# A helical minibinder against a DUF2380 domain-containing protein

The starting design was a 73-residue helical minibinder that laid its second and third helices against a DUF2380 domain-containing protein from Gammaproteobacteria. All structures and binding effects described here were predicted by computer, not measured in a laboratory.

Target sequence: MKSNIIGLSILLIATLTYAFDKTISVLDFELTDTTIKINDVQEKIRTQSIQPLLAQALTKLGYKIIPVDHQLQNKANQGVGYLQSHPDVVAELGRKIGVDYVIVGRLHKPSYLFAYIIARVIDVKQTKLIARHVVEAKGRSMQATQKSIPNLAMKIVQTIQN

Starting design: SNKHIKAAERFLEEVENGDYTLEEAEEIMEHMEKKFQKHMVKMLEEGEEEKATKLNIEFDALMMAIEDAAQSN

Modelled complex:
């Protein structure tokens, strides 16, 4: 039997394991756009893309991501921005899911030219916001947003590992 | 007031005086935007969102004014 077949089997087994015991849920991201009269479809699409990309980036860094039932998230949420300011509600949601950390995120667009991806890290056991991580969402393109997400994931991991 | 705002206001005056080509102005704007965005990231991570939002609106308006001035020959 060729050694390449044995090596491939070992790699497949390794890719099914996670390097860290701690589990994370990433909530759907919200758009906070303070520009009047603009509810840009492109900004909504960009915002919706962040949750799956961040979950994928954290998985690549060795963390198990537990999906969140949309109905469960919607029940906890009392409007745009509510979960951002209520770490106790987020922690209770995290306890129902059974995770160590919940990421509450949004795309913050304070003006026409600039946007920022903001991720809040909630420690479920402590019932506490332990970090705010921010990266710029350069330009308006999906590609520019995608380039910032690995850096955001690294910031989150650094907080969780400490 | 904020040093990034003051620098942008001064730069706008220089561009209005014709001190730069469009390309030169846009290169300087890019550097100013990078510095400003680093400051904004820090402010937002520290939870100073209201102050950060007000600064960003003011800075954005200055960047748009500078671009307009640089395009006017």
């Amino acid at each position: 039997m060729k050694s390449n077949i044995i090596g491939l089997s070992i790699l497949l087994i390794a890719t099914l394991t996670y390097a860290f015991d701690k589990t994370i849920s990433v909530l759907d991201f919200e758009l906070t756009d303070t520009t009047i009269k603009i509810n840009d479809v492109q900004e909504k699409i960009r915002t919706q893309s962040i949750q799956p990309l961040l979950a994928q980036a954290l998985t690549k860094l060795g963390y198990k991501i537990i999906p969140v039932d949309h109905q469960l998230q919607n029940k906890a949420n009392q409007g745009v921005g509510y979960l951002q300011s209520h770490p106790d509600v987020v922690a209770e949601l995290g306890r129902k899911i059974g995770v160590d950390y919940v990421i509450v995120g949004r795309l913050h667009k304070p003006s026409y030219l600039f946007a920022y991806i903001i991720a809040r890290v909630i420690d479920v056991k402590q019932t506490k916001l332990i970090a705010r991580h921010v990266v710029e969402a350069k330009g308006r393109s999906m590609q520019a947003t995608q380039k910032s997400i690995p850096n955001l994931a690294m910031k989150i991991v650094q907080t969780i590992q400490n | 007031s904020n040093k990034h705002i003051k620098a942008a206001e001064r730069f706008l005056e220089e561009v209005e005086n014709g001190d730069y080509t469009l390309e030169e102005a846009e290169e300087i704007m890019e550097h100013m935007e990078k510095k400003f965005q680093k400051h904004m990231v820090k402010m937002l991570e520290e939870g100073e969102e209201e102050k950060a939002t007000k600064l960003n609106i003011e800075f954005d308006a200055l960047m748009m004014a500078i671009e307009d001035a640089a395009q006017s020959n």

On the binder's helix 2, Met40, Val41 and Leu44 covered a hydrophobic strand surface formed by the target's Tyr116, Ile118 and Val134, while Glu45 reached the target's Lys155. On helix 3, Glu49 paired with the target's Arg106, Thr53 hydrogen-bonded to its His108, and Asn56, Phe59 and Asp60 met the target loop running from Pro110 to Phe114. Each candidate was built on the template, meaning the best design up to that point, and compared with it. Substituted positions always belong to the binder.

## The loop and the strand surface

The first candidate had methionine in place of Phe59, and it was predicted to improve binding. Both side chains lay against the target's Phe114. Nearby, the binder's Phe36 came into contact with Phe114 and its Met63 with the target's Leu113, while its Asn56 lost a hydrogen bond to Ser111 but settled against Tyr116. Flexible methionine may have let the helices close around the loop more easily than a rigid ring did. This candidate became the template.

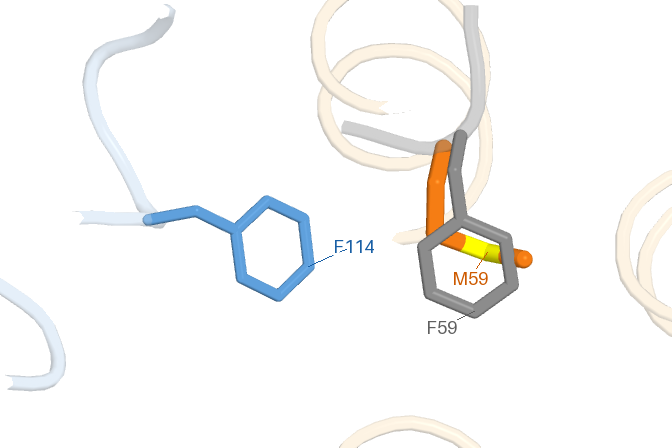
Methionine in place of Phe59 beside the target's Phe114, with the old side chain in gray, the new one in orange and target residues in blue. In every panel, a dashed line is a polar contact in that particular model; a bond that most other predictions lack is treated as absent in the text.

With isoleucine in place of Leu44, the modelled interaction got much weaker. Isoleucine touched the same target residues, Tyr116, Ile118 and Val134, and the small shifts elsewhere offered no clear explanation. It branches closer to the backbone than leucine and is less favorable in a helix, so shape may have mattered as well as hydrophobicity.

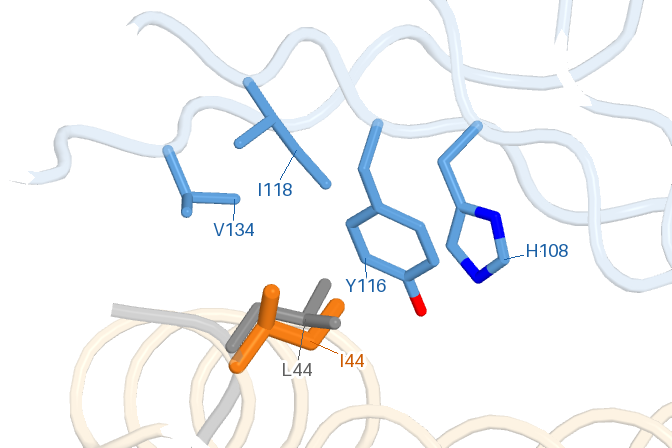
Isoleucine in place of Leu44, with the target's His108, Tyr116, Ile118 and Val134.

Methionine in place of Phe36, lysine in place of Val41 and valine in place of Asp60 were together predicted to impair binding severely. The candidate had no reliable bound structure. In the template, Phe36 had touched the target's Phe114, Val41 had rested on Tyr116 and Val134, and Asp60 had hydrogen-bonded to Ser111 and the backbone of Tyr112 and Leu113. A valine side chain cannot make those bonds, and lysine brought charge to a hydrophobic surface, so either could have contributed.

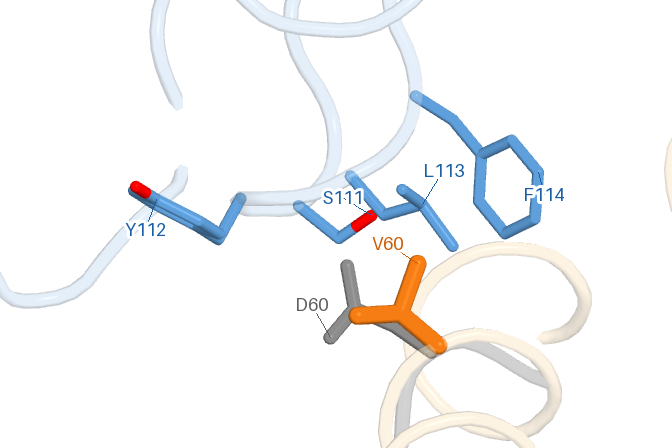
Valine in place of Asp60, overlaid on the template's pose, with the target's Ser111, Tyr112, Leu113 and Phe114.

The next candidate combined methionine in place of Glu33, serine in place of Phe36 and proline in place of Leu44. Computed binding went down sharply, and its position on the target was uncertain. Glu33 had only grazed the target's Leu113, but the other substitutions removed hydrophobic side chains from the loop and strand contacts. Proline also tends to break helices, making it a likely, though untested, main cause.

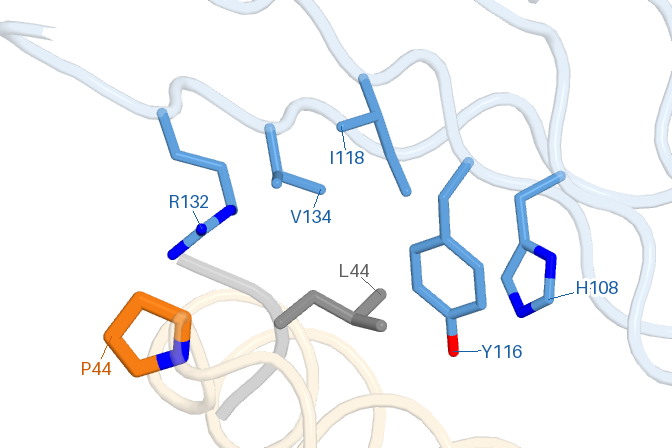
Proline in place of Leu44, overlaid on the template's pose, with the target's His108, Tyr116, Ile118, Arg132 and Val134.

Tyrosine in place of Val41, phenylalanine in place of Glu45 and tyrosine in place of Ile57 gave what was expected to be a far weaker binder. No convincing complex emerged. Glu45 had formed a salt bridge with the target's Lys155 and a hydrogen bond to the backbone of Val134, neither of which a phenyl ring can supply. Tyrosine may also have crowded the space that Val41 filled. Ile57 had made only a glancing contact with the loop.

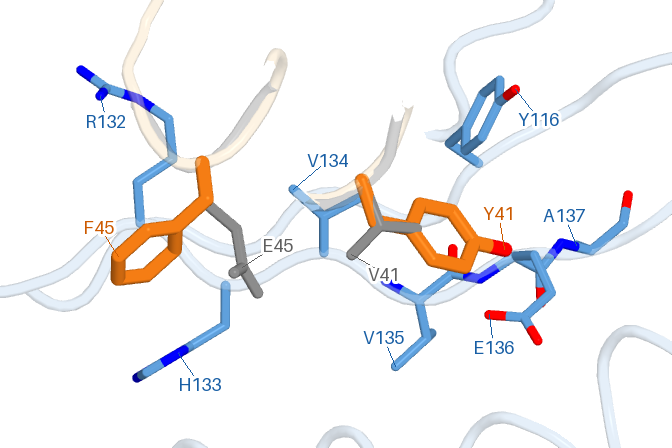
Tyrosine in place of Val41 and phenylalanine in place of Glu45, overlaid on the template's pose, with the target's Tyr116 and Arg132 through Ala137.

Another candidate carried leucine in place of Val41, asparagine in place of Leu44 and leucine in place of Ile57, a set predicted to be very harmful. It too could not be placed with confidence. The two new leucines preserved hydrophobic character, whereas asparagine put a shorter, polar group where Leu44 had covered the target's Tyr116, Ile118 and Val134. That was a plausible cause, although the substitutions were not separated.

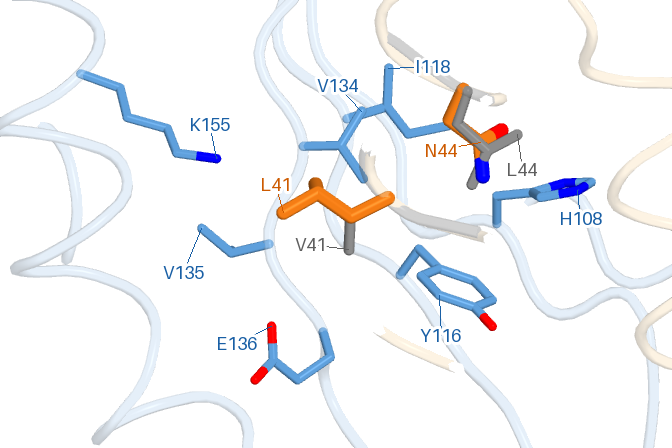
Leucine in place of Val41 and asparagine in place of Leu44, overlaid on the template's pose, with target residues including Tyr116, Ile118 and Val134.

## Along helix 2 and across to the target's His108

Alanine in place of Gln37, glutamate in place of His39 and valine in place of Met43 were predicted to be harmless, with no clear gain. Gln37 had lain against the target's Phe114 and Tyr116, and alanine met Phe114 and Glu136 instead. Positions 39 and 43 made no lasting contact before or after. The long glutamine side chain seemed dispensable, and the template stayed as it was.

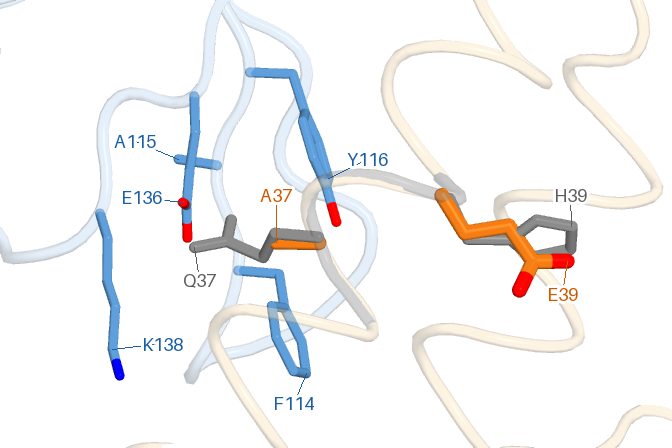
Alanine in place of Gln37 and glutamate in place of His39, with target residues including Phe114, Tyr116 and Glu136.

Aspartate in place of Glu45 sent computed binding steeply down. It still touched the target's Val134, but lost the hydrogen bond to that residue's backbone, the contact with His133 and the salt bridge with Lys155. New contacts from the binder's Gln37 and Glu49 did not compensate. Aspartate has the same charge but is one carbon shorter, which suggested that reach mattered here.

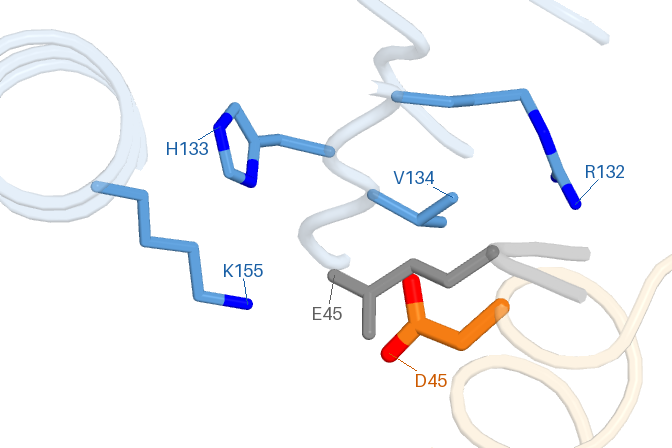
Aspartate in place of Glu45, with the target's Arg132, His133, Val134 and Lys155.

With histidine in place of Phe36, alanine in place of Gln37 and aspartate in place of Thr53, the modelled interaction got stronger. Histidine kept a ring against the target's Phe114, and alanine touched Glu136 rather than Phe114 and Tyr116. Aspartate, like threonine, hydrogen-bonded to His108 and lay against Pro110. A carboxylate may have been a better partner for the histidine, but the contacts changed too little to show which substitution helped. All three were carried forward in the new template.

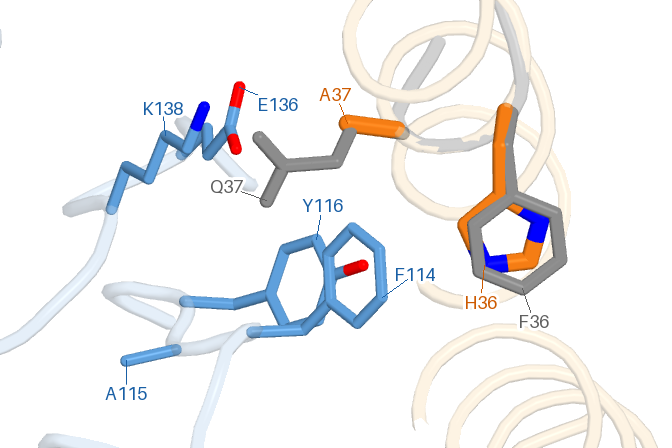
Alanine in place of Gln37 and histidine in place of Phe36, with target residues including Phe114, Tyr116 and Glu136.

Lysine in place of Glu9, glutamate in place of His39 and alanine in place of Glu46 left computed binding about level. Positions 9 and 39 stayed clear of the target, and position 46 only brushed its Arg132 with either side chain. These charges apparently lay too far out to matter much, and the substitutions were not kept.

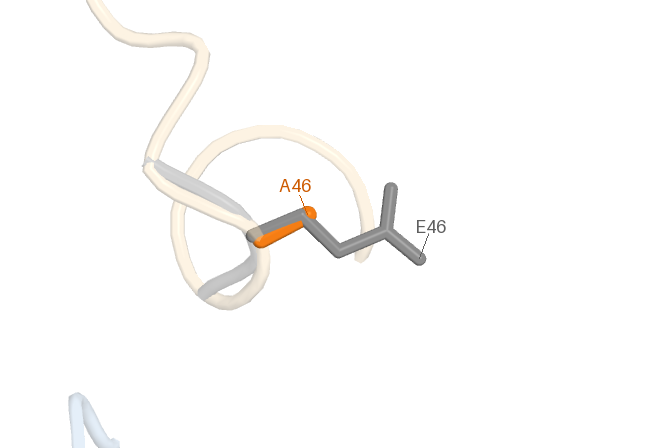
Alanine in place of Glu46, with no target residue near enough to be drawn.

Aspartate in place of Glu45, tried on the new template, was predicted to impair binding greatly. This time the hydrogen bond to the backbone of the target's Val134 survived, and the binder's backbone gained hydrogen bonds to Arg132. The His133 contact and the Lys155 salt bridge disappeared again. These losses, shared by both aspartate candidates, pointed to a need for glutamate's full length.

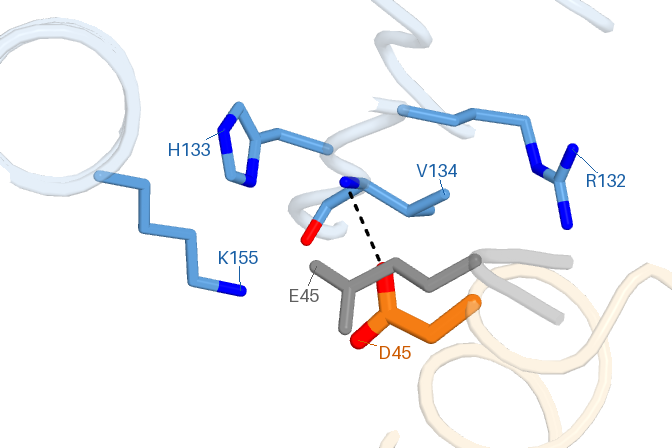
Aspartate in place of Glu45 on the updated template, with the target's Arg132, His133, Val134 and Lys155.

Valine in place of Leu44, alanine in place of Ile57 and glutamine in place of Met59 produced a candidate expected to be a much weaker binder. Valine still met the target's Ile118 and Val134 but no longer reached Tyr116. Alanine lost a faint contact with Pro110, and glutamine stayed against Phe114 with a more polar tip. Valine branches near the backbone as isoleucine does, so the result fitted a preference for leucine at 44 without proving it.

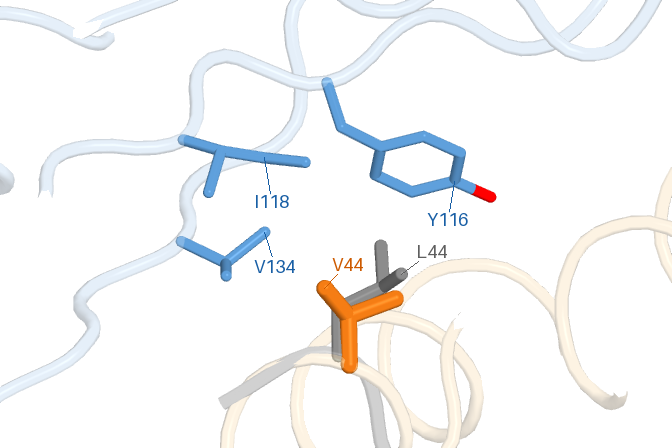
Valine in place of Leu44, with the target's Tyr116, Ile118 and Val134.

The modelled interaction got far weaker with threonine in place of Val41, threonine in place of Glu46 and arginine in place of Asp53. No dependable binding arrangement was found. Val41 had touched the target's Tyr116, Val134 and Val135, where a hydroxyl may have been unwelcome. Arginine replaced a short, acidic partner of His108 with a long, basic one. Either seemed a likelier cause than the change at peripheral position 46.

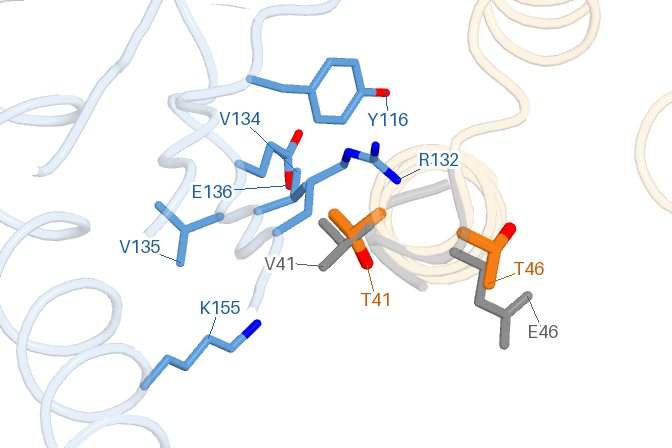
Threonine in place of both Val41 and Glu46, overlaid on the template's pose, with target residues including Tyr116, Arg132, Val134 and Val135.

## Helix 1 and the face of helix 3

Glutamine in place of Glu16 was predicted to make no real difference. This helix 1 position had no sustained contact with the target in either form, so removing its charge left the interface with little to gain or lose.

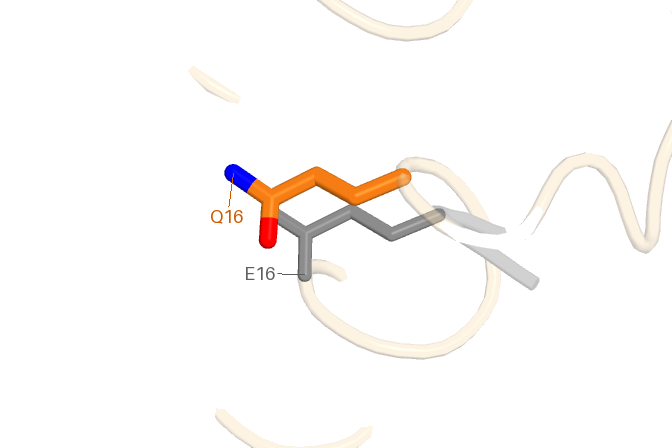
Glutamine in place of Glu16, with no target residue near enough to be drawn.

Phenylalanine in place of Met64 left the modelled interaction essentially unchanged. Methionine had rested on the target's Tyr112, and the ring touched Leu113 as well. This edge of the interface accepted either hydrophobic side chain, but the added contact brought no evident benefit, and methionine was retained.

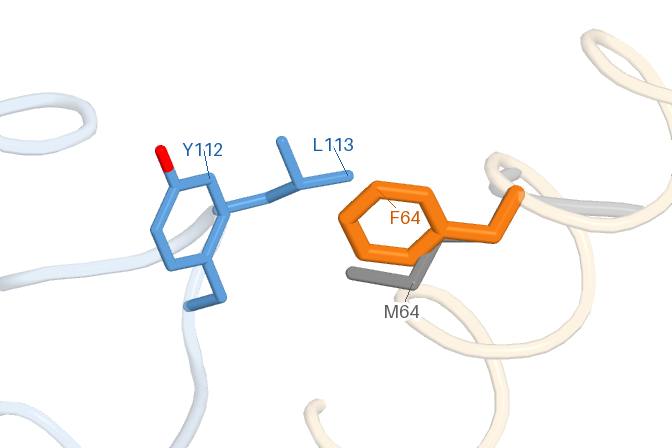
Phenylalanine in place of Met64, with the target's Tyr112 and Leu113.

Leucine in place of Asp53 was predicted to be very harmful. It kept the contact with the target's Pro110 but lost the hydrogen bond to His108. Threonine and aspartate had both supplied that bond, so this single substitution suggested that the site needed a polar partner, and that filling the space was not enough.

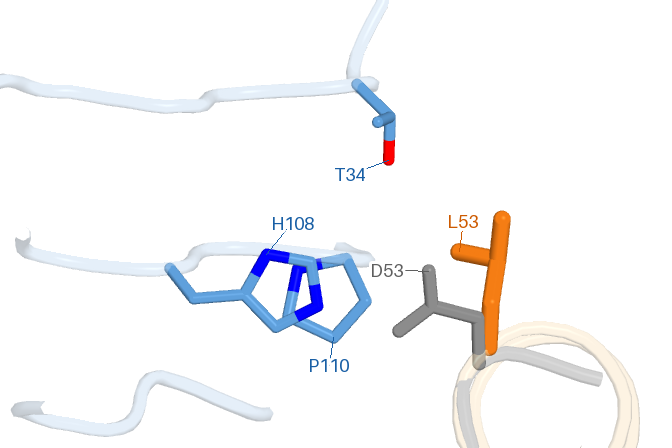
Leucine in place of Asp53, with the target's Thr34, His108 and Pro110.

For tyrosine in place of Glu46, valine in place of Ile57 and lysine in place of Asp60, computed binding went down by a wide margin. Positions 46 and 57 remained at the fringe. Lysine touched the target's Ser111 and Leu113, but lost the Phe114 contact and all of aspartate's hydrogen bonds to the loop. A carboxylate can accept bonds from backbone NH groups and lysine's charged amine cannot, which made position 60 the likeliest source of the drop.

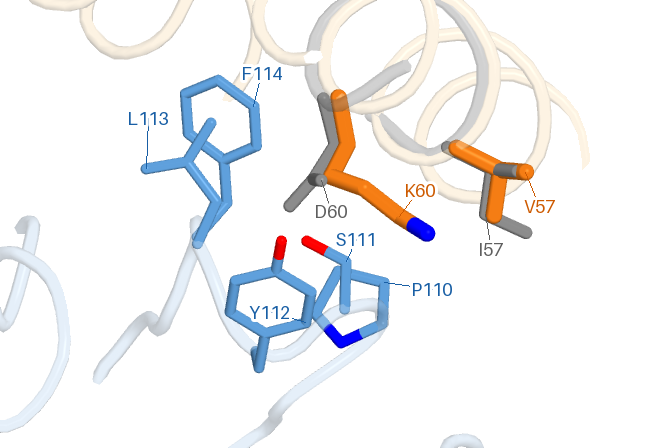
Lysine in place of Asp60 and valine in place of Ile57, with the target's Pro110 through Phe114.

Isoleucine in place of Leu44, tryptophan in place of Glu49 and glutamine in place of Asp60 were predicted to impair binding heavily. The candidate's placement was unreliable. Tryptophan could not reproduce Glu49's salt bridge with the target's Arg106, and glutamine offered the loop a longer, uncharged group. Isoleucine alone had already lowered computed binding sharply, so the cost of the other two remained unknown.

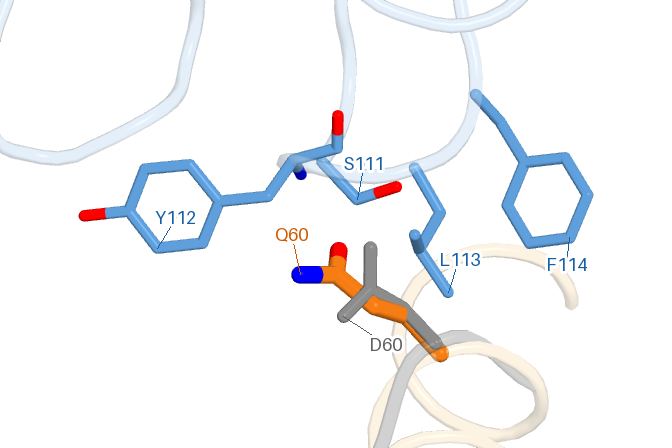
Glutamine in place of Asp60, overlaid on the template's pose, with the target's Ser111, Tyr112, Leu113 and Phe114.

## The whole interface

The best design had histidine in place of Phe36, alanine in place of Gln37, aspartate in place of Thr53 and methionine in place of Phe59. It was expected to be a much stronger binder than the starting design, and its interface was modelled with confidence.

Final design: SNKHIKAAERFLEEVENGDYTLEEAEEIMEHMEKKHAKHMVKMLEEGEEEKADKLNIEMDALMMAIEDAAQSN

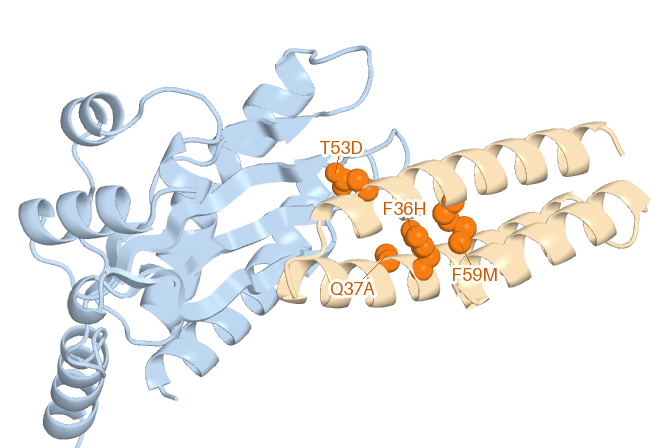
The final complex, with the target in pale blue, the binder in pale orange and the side chains that differ from the start as orange spheres.

The predictions favored a hydrophobic center on the target's Tyr116, Ile118 and Val134, supplied by the binder's Met40, Val41 and Leu44. Leucine was preferred at 44 even over isoleucine. Every candidate that replaced Val41 lost predicted binding, though each carried other substitutions too. Against the target's Phe114, methionine was favored over phenylalanine at 59, and histidine at 36 and alanine at 37 were compatible with improved computed binding.

Around that center, the predictions favored precisely placed polar groups: glutamate at 45 to reach the target's Lys155, and a short hydrogen-bonding residue such as aspartate at 53 for His108. They also supported keeping Asp60 for the Ser111 to Leu113 loop and, more tentatively, Glu49 for Arg106, although neither was changed alone. They argued against shortening Glu45, putting shorter, polar or helix-breaking residues at 44, and placing hydrophobic or basic side chains at 53 or 60. The substitutions tried at 9, 16, 39, 43 and 64, and alanine at 46, offered little predicted gain or loss.